# Shaping a minibinder against CheC

The target is CheC, an inhibitor of MCP methylation, from Clostridia: MEDGVQTDLTELSDIQLDALKEIANIGAGNAATAFSQMLDRRIDMSVPKVDIMPLNEIPEILGGPESLIAGILVEVMGEIPGKILFALDEASAKRMTALLVDRRLNNVEEQTEEIQESTLKEMGNILTNSYLNALSRMTNLSSVPSVPGLAQDMAGAILEVAFLQVGYIGDYALVVETEFWDGKDKISGNFFFIPTPESLNKILSKLGVGQI

The starting design is a 94-residue minibinder: MSLEERVKEFIKETYFNFGKNASDEELRYLLQSMFVNFPSAENLDEIFKLFEIYKEFLKELKDTKESREFKKLFEKKYKEYKKEYEKEKKEKKR

Here is the predicted structure of the unmutated complex.
């Protein structure tokens, strides 16, 4: 049985990398529009970095396997199945919650765990749908994310549960660093999409690479 | 309004008037997903592809008062819109 993975993905063509960057920027724009409509105020988003990396490199991006994060977990269904993790450190999760809470009802005296959980899941649902929609349009492969889950734990524990215990192991992640801005503060998070090997091959083929 | 525009407006209105505040978490996120995804469809074929996808997800929802209510609305609107879609296809072939 062959390996299910293309050879060295660190050597993506310029065309593939440019297409992934464009997909991420389109997704960020779609997400910003959705957030702005929901909050009735301007939310800006940008994508300073797009990359592909082996799964074993993800913990270092998150500050090490013992770093505490808030992870929004999503299963991708349809023509490109896979798993999604959107990860924020604890400070960013708190700031993101404060950004998205409706200020017209006067400020919540403090963030409860319920408010933080519901807010982060809503954010994750919008982000995953926006990025997957952009990917689907660029590849003509349809996908729909599951209901988001939330876990707050060490990065290594979340990654093990999210990707290793569901009976499938992909070798590579598509990584999108995402920034939010409302005119005052920037909040950063990392969006990881780990497609199945078949899904990854479909995506790369549709991005016009043919040589792989 | 074109059929495409009426479908997109129905999805948007359903999310803001019903789905955004639904206590059923699975239904809330499903309707939000539709709200994000339907606007990008460029033609009726893409819209009905999305309908078929979400029709399968609706089967997986927990049986709650809210999910039953939305399933009825979805089925009614899907049948209405599909009938119009098939009529428009026949008229274009003439």

The site is mostly helical, covering target residues N30 to M38 and S118 to R137, with an adjoining stretch of strand and loop from N140 to P148. The binder lays helix 2 across it, while helix 3 reaches toward the target's V144. All structures and binding effects here are computed and would need experimental confirmation. Each step mutates the baseline, the best design so far.

## Helix 3 and the end of helix 2

Q: After the K49L mutation, does predicted binding go down?

A: Yes, it goes down. K49, on helix 3, forms a salt bridge with the target's E79. Leucine has no charge to offer, which may be why the variant finds no reliable binding position. The baseline keeps K49.

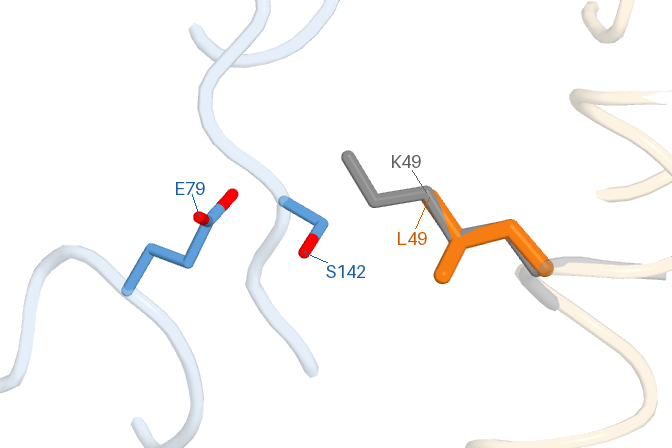
K49L, overlaid on the earlier design's pose near E79 and S142, with the old side chain gray, the new one orange and target residues blue. Throughout, dashed lines are the polar contacts of just the one model drawn; the discussion ignores those that don't recur across predictions.

Q: Will Y54R let the binder engage the target more strongly?

A: Yes, more strongly in the prediction, and R54 enters the baseline. Tyrosine on helix 3 rests against the target's V144, whereas arginine only grazes V144 and N129. Binder S33 also trades its hydrogen bond to N129 for packing, and binder F57 leaves the target's M77. These contacts do not explain the gain.

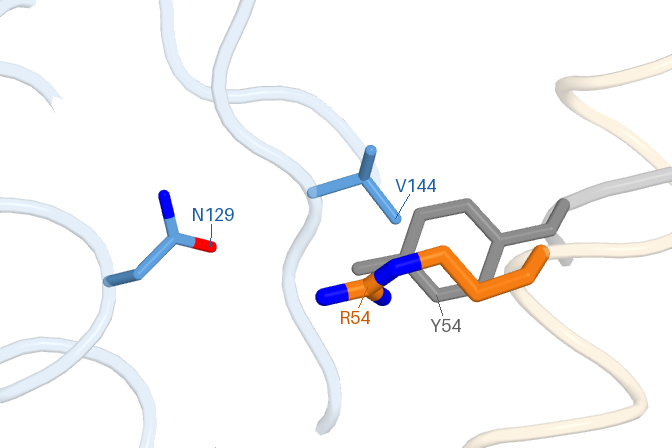
Y54R beside the target's N129 and V144.

Q: Is K20I/S40D a neutral change for predicted binding?

A: No, it is detrimental, and both mutations are dropped. Position 20, on helix 1, barely reaches the target either way. On helix 2, D40 keeps serine's hydrogen bond to the target's N133 and adds one to N30, but the backbone bond to R137 disappears. That loss may matter, though neither mutation is tested alone.

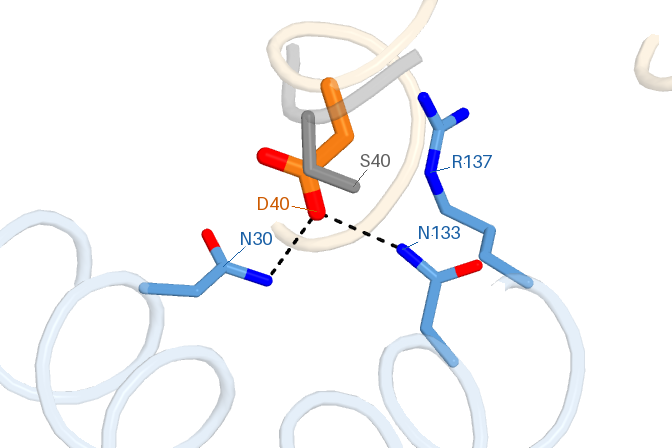
S40D among the target's N30, N133 and R137.

Q: Does F57E lower predicted binding?

A: Yes, sharply, so F57 stays. Its ring on helix 3 lies against the target's V144, and with glutamate the model cannot place the binder confidently. This baseline may depend on that nonpolar contact.

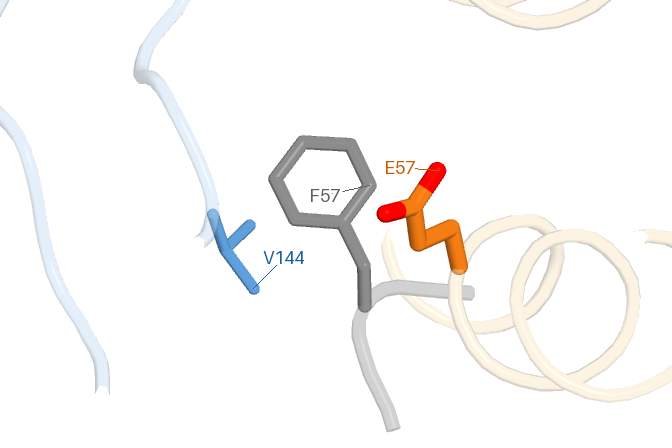
F57E next to the target's V144.

## The middle of helix 2

Q: Will Q32L give a stronger predicted grip?

A: No, a far weaker one, and it is set aside. Q32 hydrogen-bonds to the target's E122 and N125 and packs against I126. Leucine cannot make those bonds, and no dependable complex emerges, suggesting that this baseline relies on them.

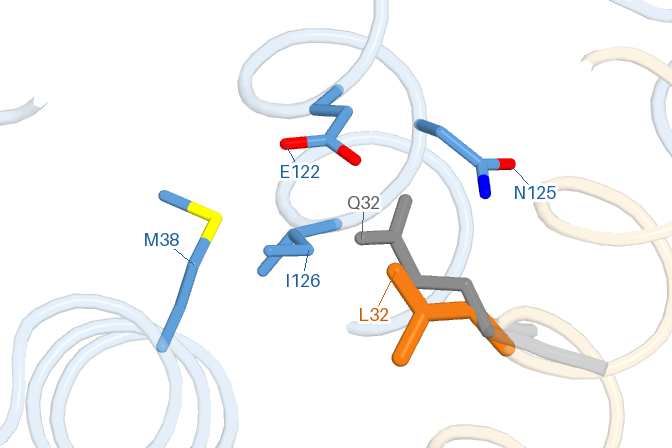
Q32L with the target's M38, E122, N125 and I126.

Q: Is Y29Q neutral as far as predicted binding goes?

A: No, it is very detrimental. Y29 spreads across the target's K121, N125, V147 and P148, and its backbone bonds to N125. With glutamine the binder's placement becomes uncertain, probably because a slim polar side chain cannot cover what the ring does. Y29 stays.

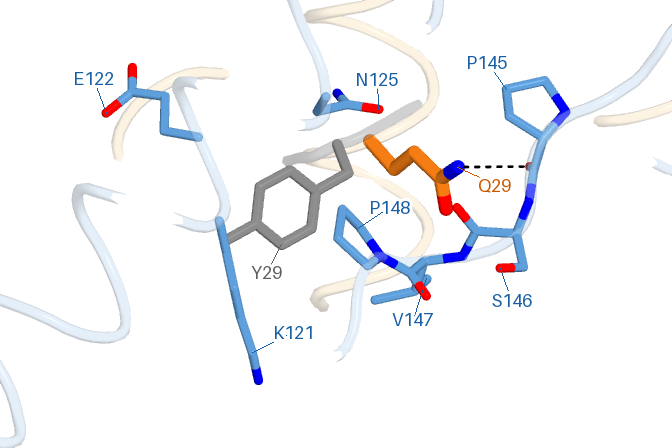
Y29Q facing the target's K121, N125, V147 and P148.

Q: After L31I/Q32L/P39I, does predicted binding fall?

A: No, it rises instead, and all three join the baseline. Position 31 has no lasting target contact before or after. L32 gives up glutamine's hydrogen bonds but packs against the target's E122, N125 and I126. I39 reaches the target's Q37, which proline did not, and binder Y15 settles against target M38.

Since Q32L alone fares so badly, its companions evidently change the setting. Removing proline may steady helix 2, but that effect is not isolated.

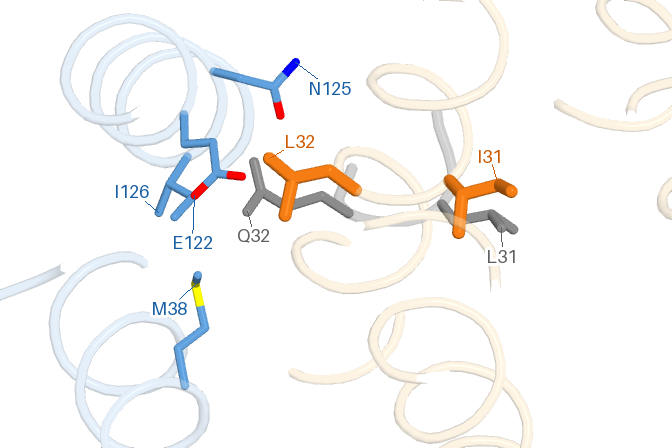
Q32L and L31I near the target's M38, E122, N125 and I126.

Q: Will Y29D/I39F/E46R strengthen the modelled interaction?

A: No, it becomes much weaker, with no convincing placement, and all three are discarded. Aspartate replaces the Y29 ring with a negative charge near the target's E122. Phenylalanine adds bulk where I39 meets target Q37. On helix 3, E46R turns a salt bridge with target R137 into a potential repulsion. Any of these could contribute.

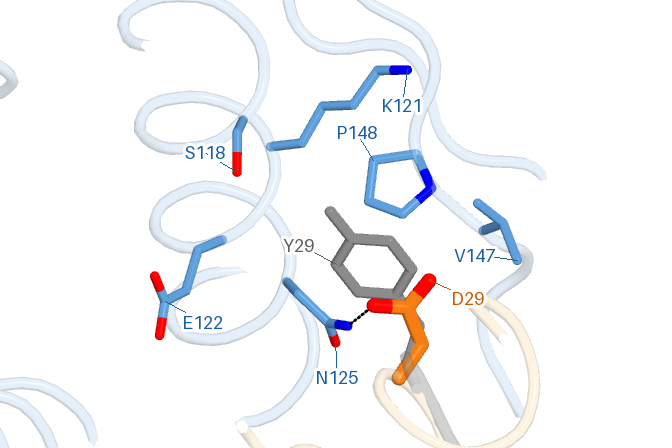
Y29D near the target's K121, E122, N125, V147 and P148.

## The flanks of the interface

Q: Is K12N/E26V a neutral change in the prediction?

A: No, it is strongly detrimental and is not kept. K12, on helix 1, brushes the target's Q37, while asparagine makes no steady contact. On helix 2, V26 packs against target V147, which glutamate only skims, and hydrogen bonds appear elsewhere. The contacts leave the drop unexplained.

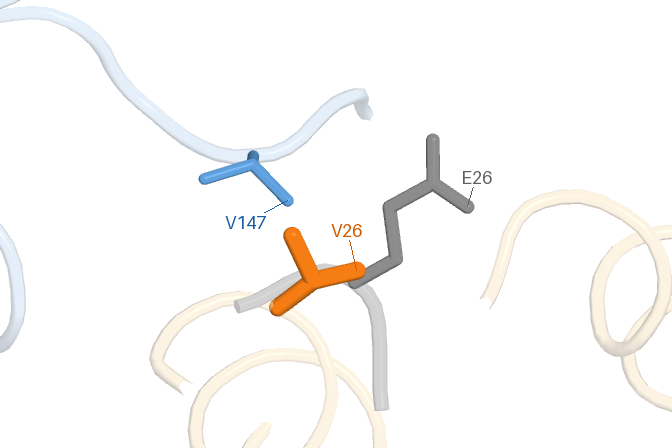
E26V beside the target's V147.

Q: Does predicted binding decline after E26L/K49R?

A: Yes, steeply, and the baseline stands. Like glutamate, L26 hardly touches the target's V147, and R49 loses lysine's faint contact with target N140. Such small shifts explain little. This step and the previous one both make position 26 hydrophobic, so its charge may help, although each includes another mutation.

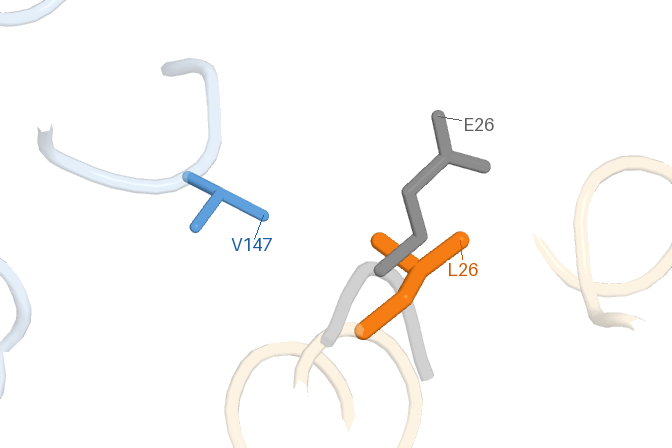
E26L beside the target's V147.

Q: Will S40N/F57E let the binder hold on more strongly?

A: Yes, it is predicted to, and both are carried forward. N40 keeps serine's packing on the target's N30 and the backbone bond to R137, and its longer, neutral side chain adds a hydrogen bond to the backbone of N30. E57 lies against target V144, as phenylalanine did.

F57E alone was very costly in an earlier baseline. The interface may now be anchored well enough to spare the ring, but this step cannot divide the credit.

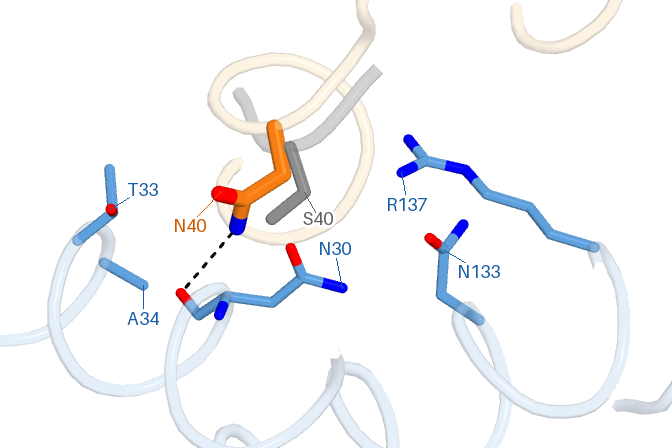
S40N among the target's N30, T33, A34, N133 and R137.

Q: Does L50H leave predicted binding unchanged?

A: No, it is beneficial, and H50 enters the baseline. Leucine on helix 3 has no steady target contact. Histidine lightly touches the target's N133, and neighboring binder K49 gains a hydrogen bond to target N140. A more polar side chain may suit this asparagine-rich patch.

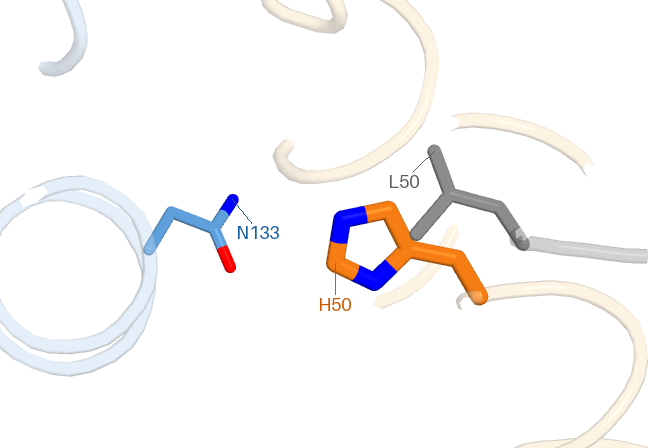
L50H near the target's N133.

## Helix 2 and its surroundings

Q: After L32D/F35W/N37L, does predicted binding go down?

A: Yes, a long way, so none is retained. D32 replaces leucine's packing with a negative charge close to the target's E122. L37 touches target N133 but loses asparagine's hydrogen bonds to it and to N129. W35 presses on target Q37 and M38, which phenylalanine only brushed, while binder Y15 and F16 lose M38. Repulsion, lost bonds and crowding are all plausible causes.

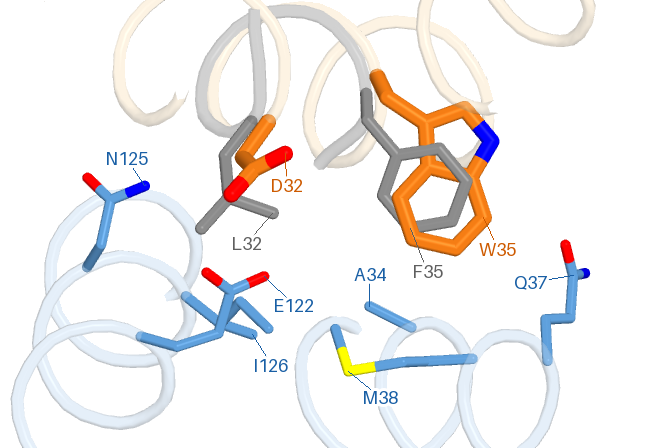
L32D and F35W near the target's Q37, M38, E122, N125 and I126.

Q: Will F18M tighten the predicted interaction?

A: No, it is about as strong, and F18 stays. Neither side chain at this helix 1 position keeps contact with the target, which probably explains the indifference.

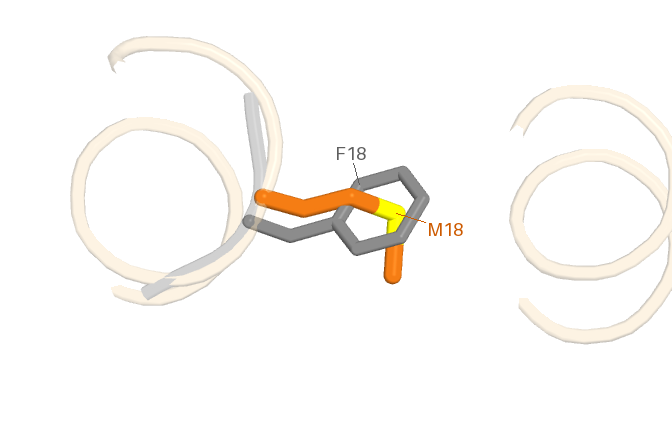
F18M, with no target residue close enough to draw.

Q: Is E57Y neutral for predicted binding?

A: Yes, roughly neutral, so E57 remains. Both side chains rest on the target's V144. Restoring a ring brings no clear gain, which fits the idea that this baseline no longer needs one.

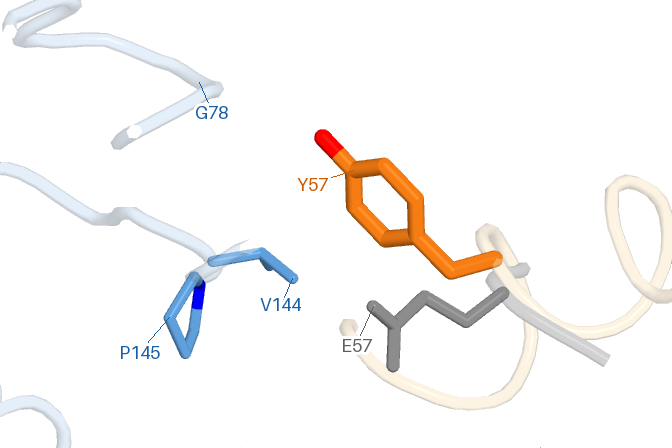
E57Y near the target's G78, V144 and P145.

Q: Does E4K/I47L reduce predicted binding?

A: No, it stays about level, and the baseline is unchanged. Neither the charge reversal on helix 1 nor the conservative swap on helix 3 involves a steady target contact.

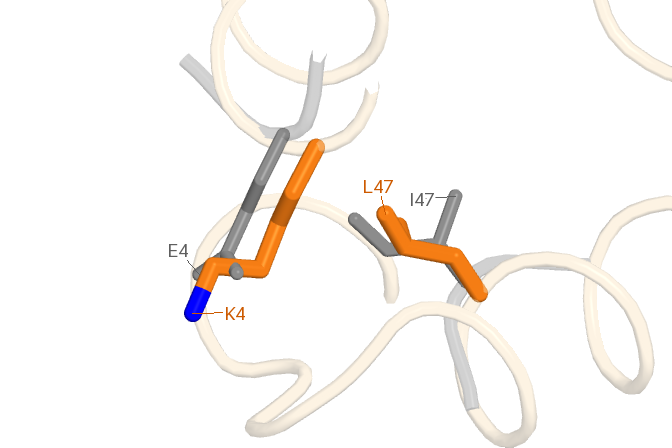
E4K and I47L, with no target residue close enough to draw.

## The whole interface

The best design carries L31I/Q32L/P39I/S40N/L50H/Y54R/F57E. It is predicted to bind far better than the start, with a confidently modelled interface.

Its sequence is: MSLEERVKEFIKETYFNFGKNASDEELRYLILSMFVNFINAENLDEIFKHFEIRKEELKELKDTKESREFKKLFEKKYKEYKKEYEKEKKEKKR

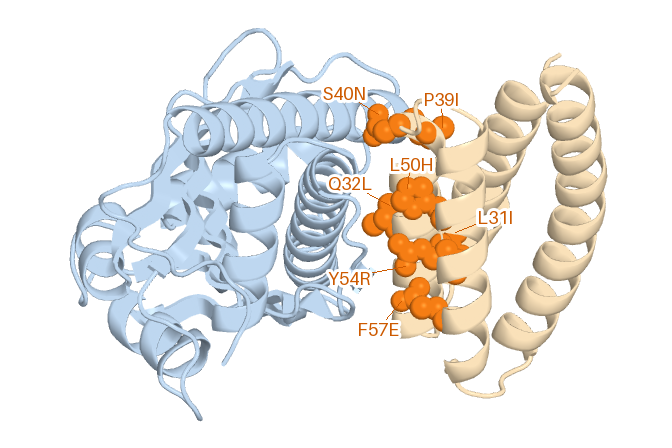
The final complex, with the target pale blue, the binder pale orange and the changed side chains as orange spheres.

The predictions favor an interface carried by helix 2. A broad aromatic at binder position 29 covers the target's K121, E122, N125, V147 and P148. Leucine at 32 packs against target I126, but is favored only alongside I31 and I39. Neutral polar side chains at 33, 37 and 40 hydrogen-bond to the target's N125, N129, N133 and N30.

Around this center, binder E25 pairs with target K121, and binder E42 and E46 with target R137. Binder Y15 and F16 cover target M38. On helix 3, the predictions favor K49, H50 and R54, while 57 accepts glutamate or tyrosine in the later baselines.

They argue against losing the ring at 29 or putting leucine at 49. On the weaker evidence of combined mutations, they also disfavor a hydrophobic residue at 26 or 37, aspartate at 32 or 40, and a positive charge facing the target's R137.